The target is a DUF177 domain-containing protein from a Bacillota bacterium.

Target sequence: MNIDITRLKHGIMSSISLDENLDTTNVDLNNTGILDLKDIKIIGNITKDNMDNYMLDVKLSGIMVLPCSITLKPVDYEFSTEILGNIEEMLEEINEIHKKTENTIDIFPIIWENILMEIPIKVTSLDALNENISGDGWRLVTEDEEVKECNAFDKLKDLL

Starting minibinder: HSGFTFEIIEVEEVGKGLYRATVLVRTKKRTFILTGPFSPSKYSSKKFLKRVDKVAEELLEAFN

The two are predicted to dock like this:
Amino acid sequence: MNIDITRLKHGIMSSISLDENLDTTNVDLNNTGILDLKDIKIIGNITKDNMDNYMLDVKLSGIMVLPCSITLKPVDYEFSTEILGNIEEMLEEINEIHKKTENTIDIFPIIWENILMEIPIKVTSLDALNENISGDGWRLVTEDEEVKECNAFDKLKDLL
Amino acid sequence: HSGFTFEIIEVEEVGKGLYRATVLVRTKKRTFILTGPFSPSKYSSKKFLKRVDKVAEELLEAFN
Repeated sequence: MNIDITRLKHGIMSSISLDENLDTTNVDLNNTGILDLKDIKIIGNITKDNMDNYMLDVKLSGIMVLPCSITLKPVDYEFSTEILGNIEEMLEEINEIHKKTENTIDIFPIIWENILMEIPIKVTSLDALNENISGDGWRLVTEDEEVKECNAFDKLKDLL
Repeated sequence: HSGFTFEIIEVEEVGKGLYRATVLVRTKKRTFILTGPFSPSKYSSKKFLKRVDKVAEELLEAFN
């Protein structure tokens, strides 16, 4: 997602408004566990501060299609998060090669990392619990799924 | 945080720039294993720790 920053760079505008749909057709989902991404929206702005930093302040929302932990059937998972920070610092921390031209910045790597961070947390109990309990961004895995993770139990015993 | 402790016990690279963290969460009565997406970037690692803390609080409330 390349953003034209010409007017912001030259002080013609104080902010750039973003109201964008992310094109997901060429997104690499390998090793993410995500089956599909739908209706990904970025709404907010880019500003320049007094130190010539380009600041991103956006809401990222959309739908992840994930396999059901029991049936493996596709299920839609809605998510929403906020991204606030210095664009160049976030790109450097992601260890991204700058794809910045003189008047554009590519914010896709920042968006992508924030999508990945919204993947739900799997919870496993060492106690024998057979309850389908979940919360915002997490789900308890049942005893039947714990049998498939016996290698994880062996590692945990070694660490305890 | 009252009532639990947590420790990251494993971080595994599962793809190019994508990691999986395994976290041990202990309460008085129970031990949970949390597995989730992780990135070593300063921004994303802070976000991960906040997520772990929130999940642990919800688990403590549910199983207290």

All structures here are computed, and every effect on binding is a prediction from them rather than a measurement.

## Candidate 1: position 32

Q: Phe32, on the binder's third strand, rests against target Val123 and Ser125. What does Phe32→Met do?

A: Predicted affinity falls sharply, so the starting design remains the template, the best so far on which each candidate is built. Methionine keeps Ser125 but loses Val123. A flexible chain probably covers this surface less well than a flat ring.

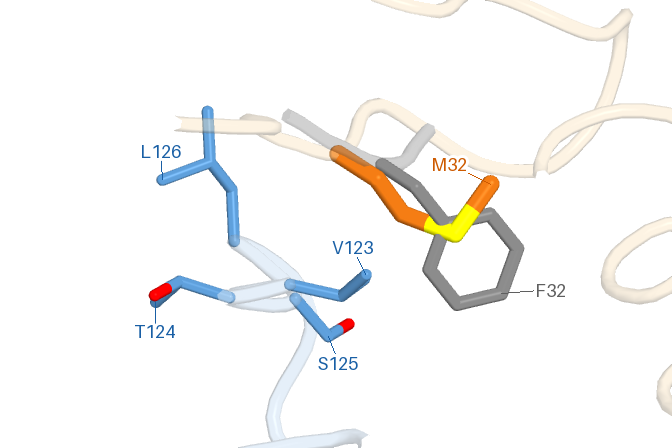
Phe32→Met near target Val123 and Ser125, with the old side chain gray, the new one orange and target residues blue. The close-ups each come from a single predicted structure, whose polar contacts are dashed; some don't hold up in repeat predictions, and the text doesn't count them.

## Candidate 2: position 55

Q: In the binder's helix, Val55 touches target Trp138. How does Val55→Ile fare?

A: It ranks higher and becomes the template. Isoleucine keeps Trp138 and also reaches target Ile121, so its extra carbon plausibly fills space between these hydrophobic side chains.

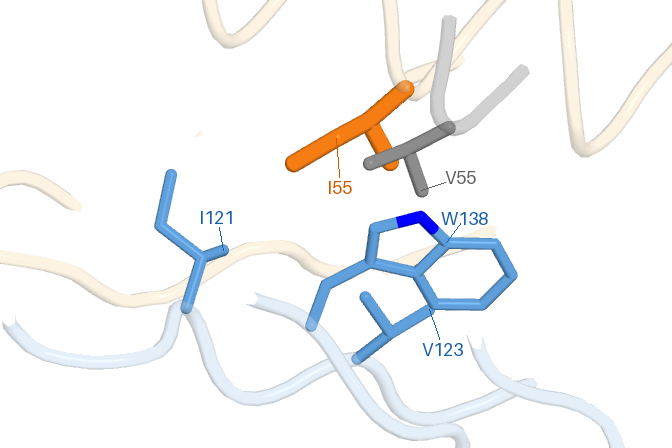
Val55→Ile beside target Ile121, Val123 and Trp138.

## Candidate 3: position 51

Q: Arg51, in the binder's helix, hydrogen-bonds to the backbone of target Met117 and Ile119 and leans on Ile121. What follows from Arg51→Lys?

A: The change is predicted to be tolerated, without a gain, and the template keeps arginine. Lysine makes the same contacts, suggesting that either long, positively charged donor can serve these backbone carbonyls.

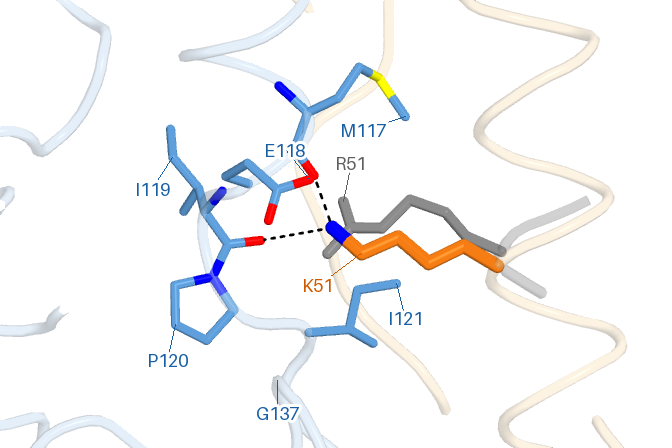
Arg51→Lys with target Met117, Ile119 and Ile121.

## Candidate 4: position 45

Q: Ser45 lies in the binder's helix and has no lasting contact with the target. What about Ser45→Arg?

A: The ranking holds about level, and the template stays. Arginine finds no steady partner either, which probably explains why the added length and charge matter so little.

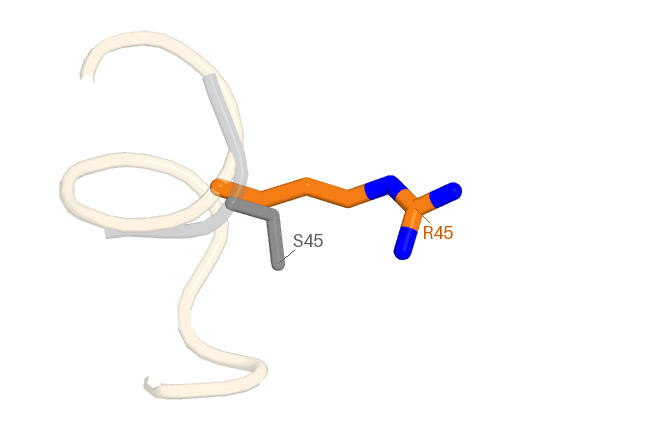
Ser45→Arg, with no target residue near enough to draw.

## Candidate 5: positions 1 and 37

Q: The binder's terminal His1 makes no steady target contact, while Pro37, on the third strand, touches target Ile119. What comes of His1→Pro + Pro37→Ile?

A: Predicted affinity is essentially unchanged, and neither change is kept. Pro1 stays clear of the target, and Ile37 only grazes target Thr32. Binder Phe48 gains contact with target Ile121 while binder Lys47 loses its hydrogen bond to target Asn114, so small effects may cancel.

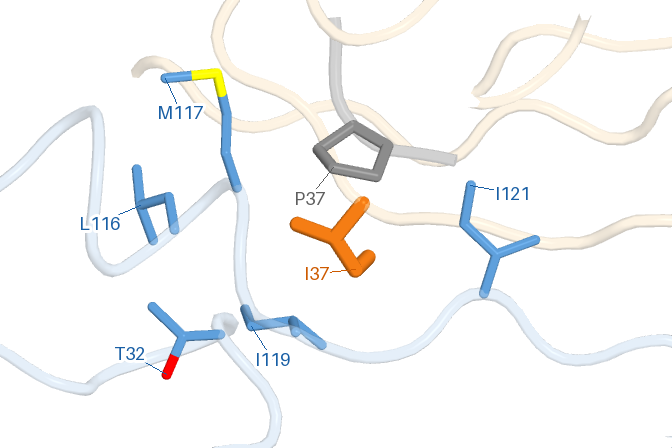
Pro37→Ile among target Thr32, Leu116 and Ile119.

## Candidate 6: positions 33 and 41

Q: Binder Ile33 pairs its backbone with target Thr124 and lays its side chain on Leu126. Ser41, in a binder loop, touches target Ile94. How does Ile33→Ser + Ser41→Ile compare?

A: The pair underperforms in silico and is dropped. Ser33 keeps the backbone bond but loses Leu126. Ile41 touches target Glu93 and Ile94, but neighboring Lys42 and Tyr43 lose their backbone bonds to Glu93. Either the lost hydrophobic cover or the disturbed loop could be responsible.

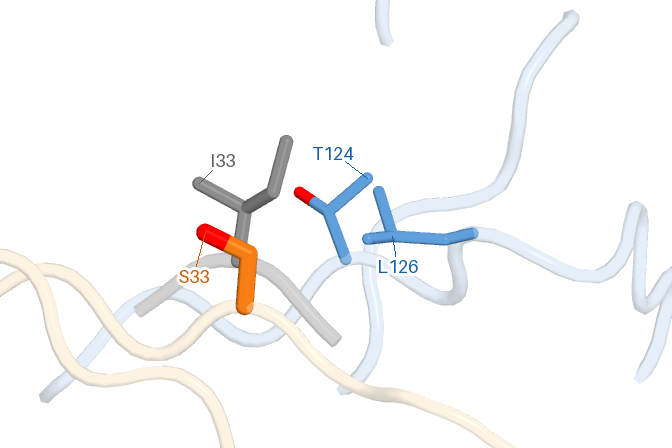
Ile33→Ser beside target Thr124 and Leu126.

## Candidate 7: position 1

Q: His1, at the binder's tip, has no regular partner on the target. What does His1→Pro do alone?

A: It ranks about the same, leaving the template in place. Proline makes no steady contact either, consistent with a terminus that lies outside the interface.

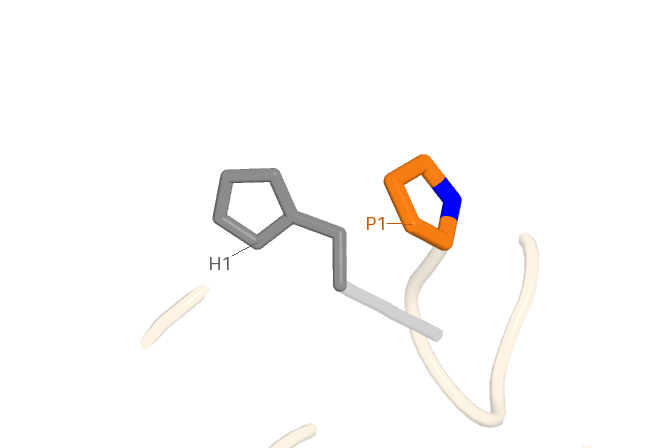
His1→Pro, with the old binder laid onto the new pose and no target residue close enough to draw.

## Candidate 8: positions 31 and 55

Q: On the binder's third strand, Thr31 touches target Leu126 and makes backbone hydrogen bonds with Leu126 and Asp127. Helix residue Ile55 meets target Ile121 and Trp138. What happens with Thr31→Trp + Ile55→Phe?

A: Together they are predicted to be severely damaging, and both are discarded. Trp31 spreads over target Ser125, Leu126 and Asp127, and its backbone pairing moves to Asp127. Phe55 trades Trp138 for Val123, while binder Phe32 and Ile33 lose their usual side-chain partners. The added bulk may push the strand out of alignment, though neither ring can be blamed alone.

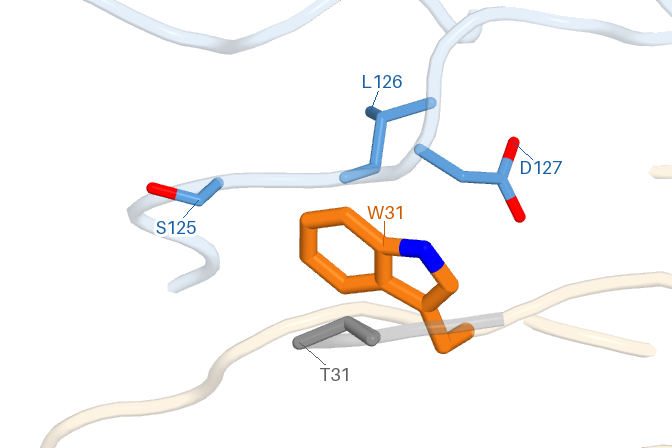
Thr31→Trp against target Ser125, Leu126 and Asp127.

## Candidate 9: position 35

Q: Thr35, on the binder's third strand, pairs through its backbone with target Lys122. Does Thr35→Ile make a difference?

A: Hardly any in predicted affinity, so threonine stays. Isoleucine preserves the backbone bond, which needs no particular side chain. New contacts elsewhere, including a salt bridge from binder Lys42 to target Glu93, bring no clear benefit.

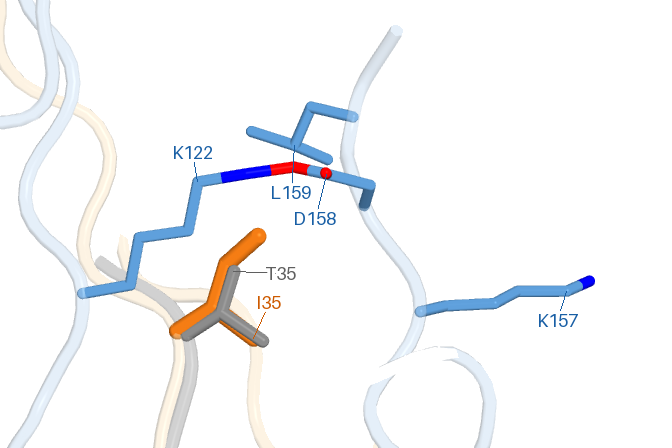
Thr35→Ile near target Lys122, Lys157, Asp158 and Leu159.

## Candidate 10: position 18

Q: From the binder's second strand, Leu18 contacts target Asn31 and Thr32. Where does Leu18→Ile rank?

A: About level with the template, which is retained. Isoleucine keeps target Thr32 and exchanges Asn31 for Leu116. This patch seems to accept either shape of a similarly sized hydrophobic group.

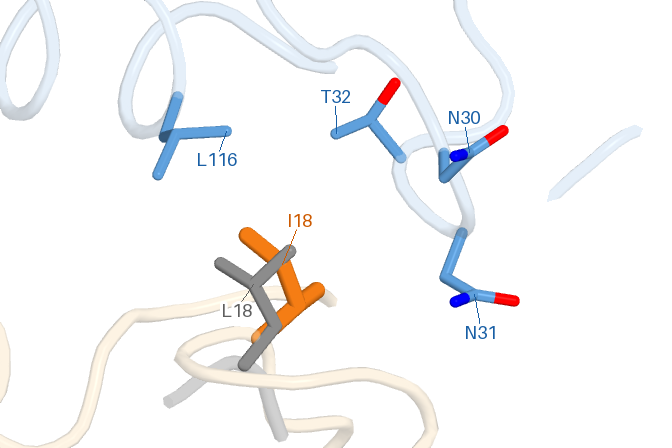
Leu18→Ile with target Asn31, Thr32 and Leu116.

## Candidate 11: position 48

Q: Phe48, in the binder's helix, only brushes target Met117 and Ile121. What is the effect of Phe48→Met?

A: The candidate ranks far lower and is set aside. It yields no reliable model of the complex, so new contacts cannot be read. The ring's light touch on the target does not explain so large a loss; perhaps it supports the binder's own fold.

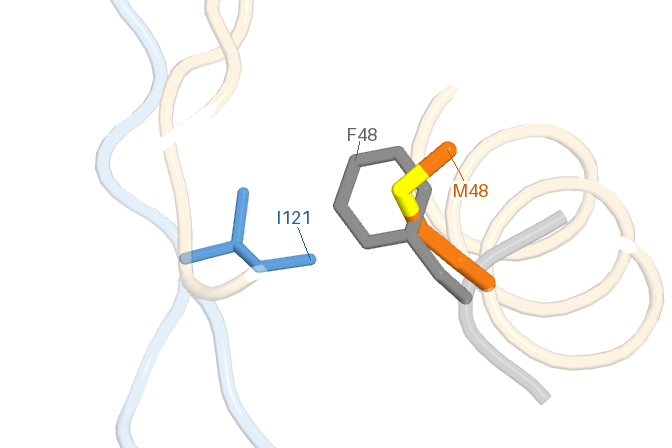
Phe48→Met near target Ile121, with the variant laid onto the earlier design's pose.

## Candidate 12: position 35

Q: Binder Thr35 holds target Lys122 by a backbone hydrogen bond. How does Thr35→Val do?

A: The change is predicted to be neutral and is not adopted. Valine, like isoleucine, keeps that bond. All three residues are beta-branched and suit a strand, and threonine's hydroxyl appears dispensable.

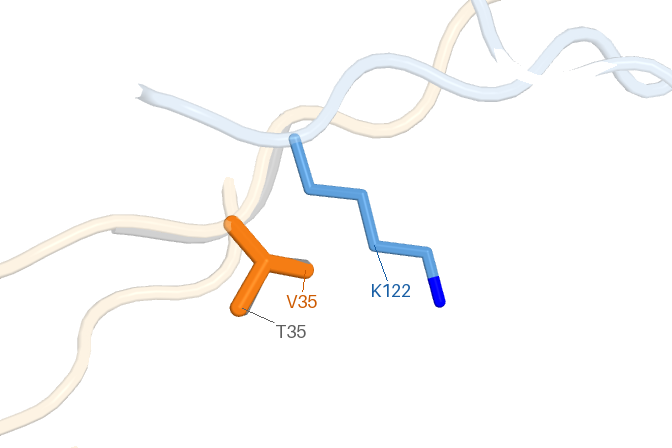
Thr35→Val beside target Lys122.

## Candidate 13: position 33

Q: Binder Ile33 combines a backbone bond to target Thr124 with side-chain contact to Leu126. What does Ile33→Thr bring?

A: Predicted affinity is lower, and isoleucine stays. Threonine keeps the backbone bond but loses Leu126, as serine did, and binder Leu34 slips off target Ile121. Beta-branching alone seems insufficient here: covering Leu126 probably takes a larger, nonpolar side chain.

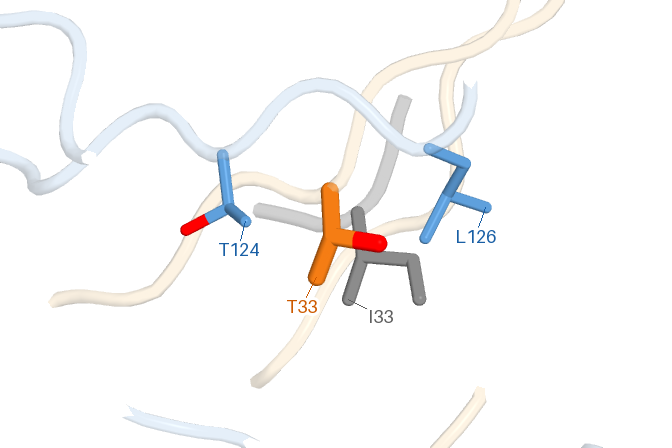
Ile33→Thr next to target Thr124 and Leu126.

## Candidate 14: position 30

Q: Arg30, in the loop before the binder's third strand, lies against target Leu129. What is the result of Arg30→Ala?

A: It underperforms the template in silico and is not kept. Alanine makes only glancing contact with target Asp127 and Leu129. Arginine had no steady salt bridge in the template, so the loss may come from removing the long chain that covered the leucine.

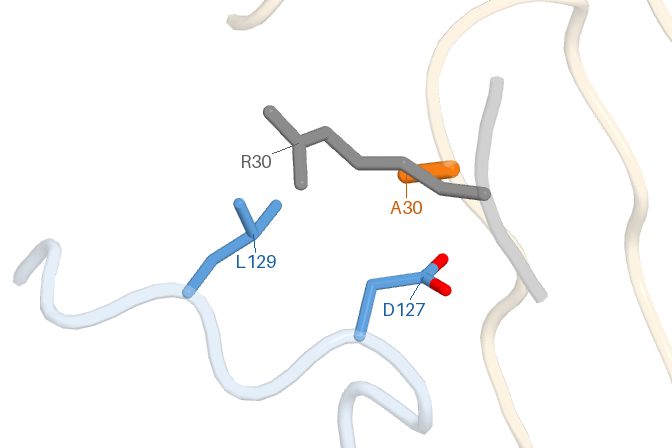
Arg30→Ala near target Asp127 and Leu129.

## Candidate 15: position 32

Q: In the current template, binder Phe32 meets target Val123, Ser125 and Leu129. How does Phe32→Leu turn out?

A: Predicted affinity falls steeply, so phenylalanine remains. Leucine retains only Ser125. Binder Leu59 also loses target Val123, and binder Phe63 loses target Leu129 and Glu131. With methionine's result, this suggests that the ring's shape organizes a hydrophobic cluster shared by the binder's strand and helix.

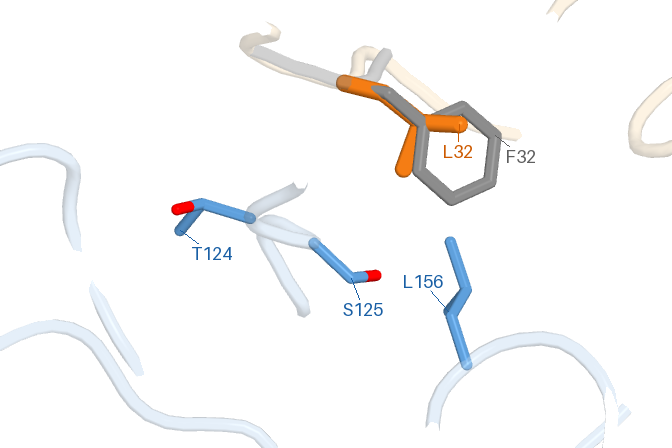
Phe32→Leu near target Thr124, Ser125 and Leu156, with the old binder laid onto the new pose.

## Candidate 16: positions 37 and 40

Q: Binder Pro37 touches target Ile119, and Pro40, in the following loop, has no steady target contact. What do we get from Pro37→Ile + Pro40→Ser?

A: The pair is predicted to be advantageous and becomes the template. Ile37 keeps Ile119, and Ser40 has no steady partner. The hydrogen bond to target Glu113 passes from binder Ser44 to Ser41. Binder Leu18 and Phe48 gain target Leu116 and Ile121 respectively, while binder Lys47 loses its bond to target Asn114.

Removing both rigid prolines may let this segment settle better. Pro37→Ile brought no gain alongside His1→Pro, but Pro40→Ser is untested alone, so the credit stays with the pair.

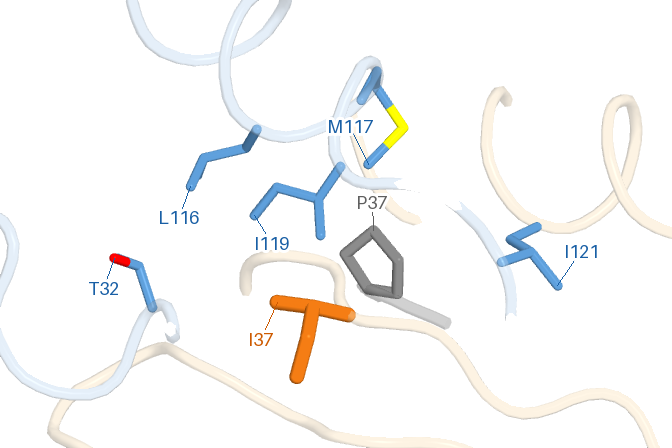
Pro37→Ile with target Thr32, Leu116, Met117, Ile119 and Ile121.

## Candidate 17: positions 38 and 58

Q: Phe38, on the binder's third strand, skims target Met117. In the binder's helix, Glu58 touches and hydrogen-bonds to target Trp138. What does Phe38→Ile + Glu58→Leu do?

A: The changes are predicted to be tolerated, with no advantage, and the template stands. Ile38 skims Met117 much as before, while Leu58 makes no steady target contact. The glutamate's bond to Trp138 therefore seems to contribute little, unless the other change offsets its loss.

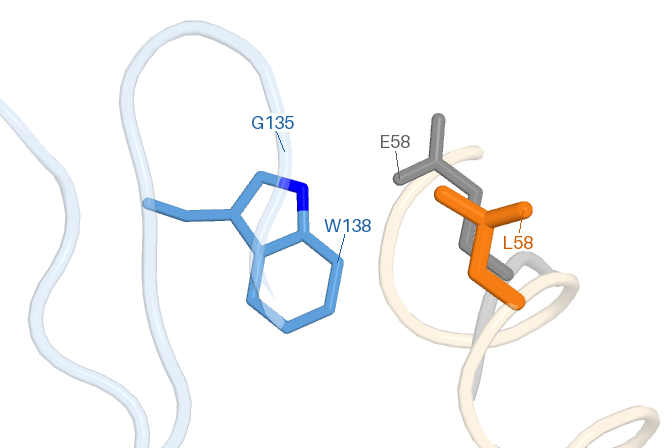
Glu58→Leu near target Gly135 and Trp138.

## Candidate 18: position 41

Q: Binder loop residue Ser41 now touches target Ile94 and hydrogen-bonds to Glu113. How does Ser41→Thr compare?

A: Predicted affinity rises, and this candidate becomes the template. Threonine has the same partners, so the contacts alone do not explain the gain. Its methyl group may fit more snugly against Ile94 or steady the loop, while it retains the hydroxyl that isoleucine lacked.

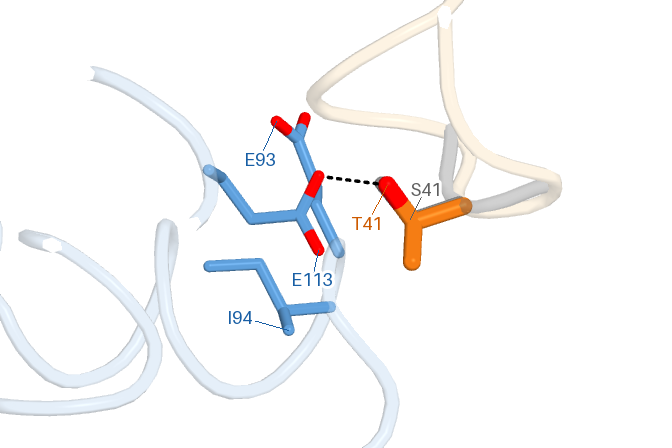
Ser41→Thr among target Glu93, Ile94 and Glu113.

## Candidate 19: positions 32 and 59

Q: Binder Phe32 now contacts target Ser125, Leu129 and Leu140, and helix residue Leu59 sits against target Val123 and Trp138. What follows from Phe32→Trp + Leu59→Tyr?

A: The candidate ranks far lower, and neither change is carried forward. The binder shifts on the target: Trp32 keeps only Ser125, Tyr59 keeps only Val123, and binder Leu34 loses target Ile121. The larger rings probably crowd the cluster, although their separate effects are unknown.

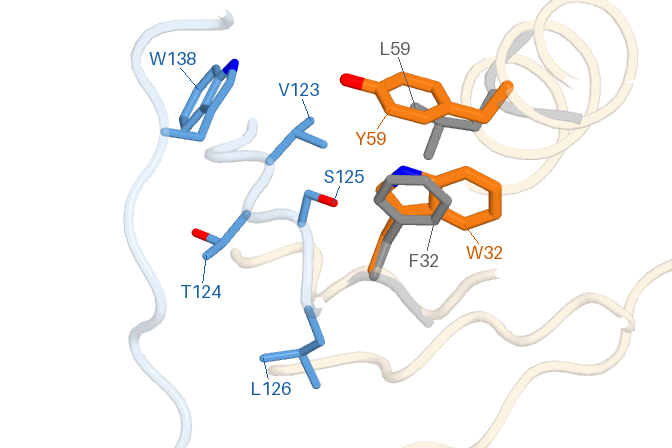
Phe32→Trp + Leu59→Tyr near target Val123, Ser125 and Trp138, with the old binder laid onto the new pose.

## The resulting design

Candidate 18 is the best overall, carrying Pro37→Ile + Pro40→Ser + Ser41→Thr + Val55→Ile. It ranks far higher than the starting design, and its interface is predicted with confidence.

Final sequence: HSGFTFEIIEVEEVGKGLYRATVLVRTKKRTFILTGIFSSTKYSSKKFLKRVDKIAEELLEAFN

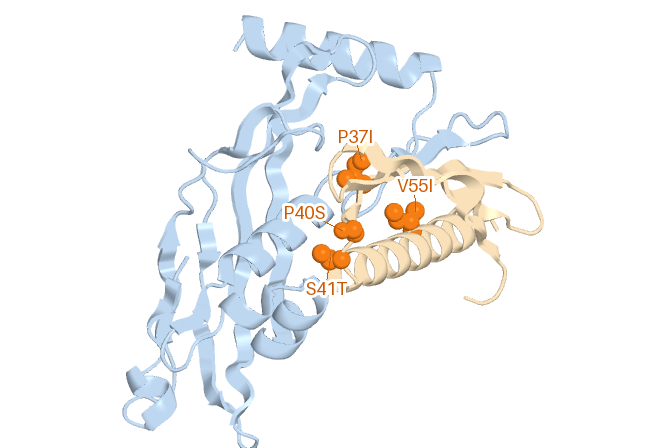
The final complex, with the target pale blue, the binder pale orange and side chains that differ from the start as orange spheres.

## What this target wants

The predictions favor a binder strand whose positions 31, 33 and 35 pair with the backbone of target Leu126, Thr124 and Lys122. Along it, they favor phenylalanine at 32, isoleucine at 33 to cover target Leu126, and the long arginine at 30 over target Leu129. Position 35 accepts threonine, valine or isoleucine.

In the binder's helix, the models favor isoleucine at 55, spanning target Ile121 and Trp138, with Leu59 and Phe63 extending the hydrophobic surface. Phe48 is worth keeping despite its modest contact. Position 51 takes arginine or lysine to bond with the target's backbone.

Facing the target's helices, the favored arrangement has Ile37 and Ser40 together, followed by Thr41, which offers nonpolar contact to target Ile94 and a hydroxyl to Glu113. Binder Tyr43 lies against target Met90, Glu93, Ile94, Glu113 and Asn114, though no candidate tests it.

The predictions disfavor methionine or leucine at 32, methionine at 48, small polar residues at 33 and alanine at 30. They also argue against adding larger rings together at 31 and 55, or at 32 and 59, where side chains of moderate bulk appear to preserve the fit.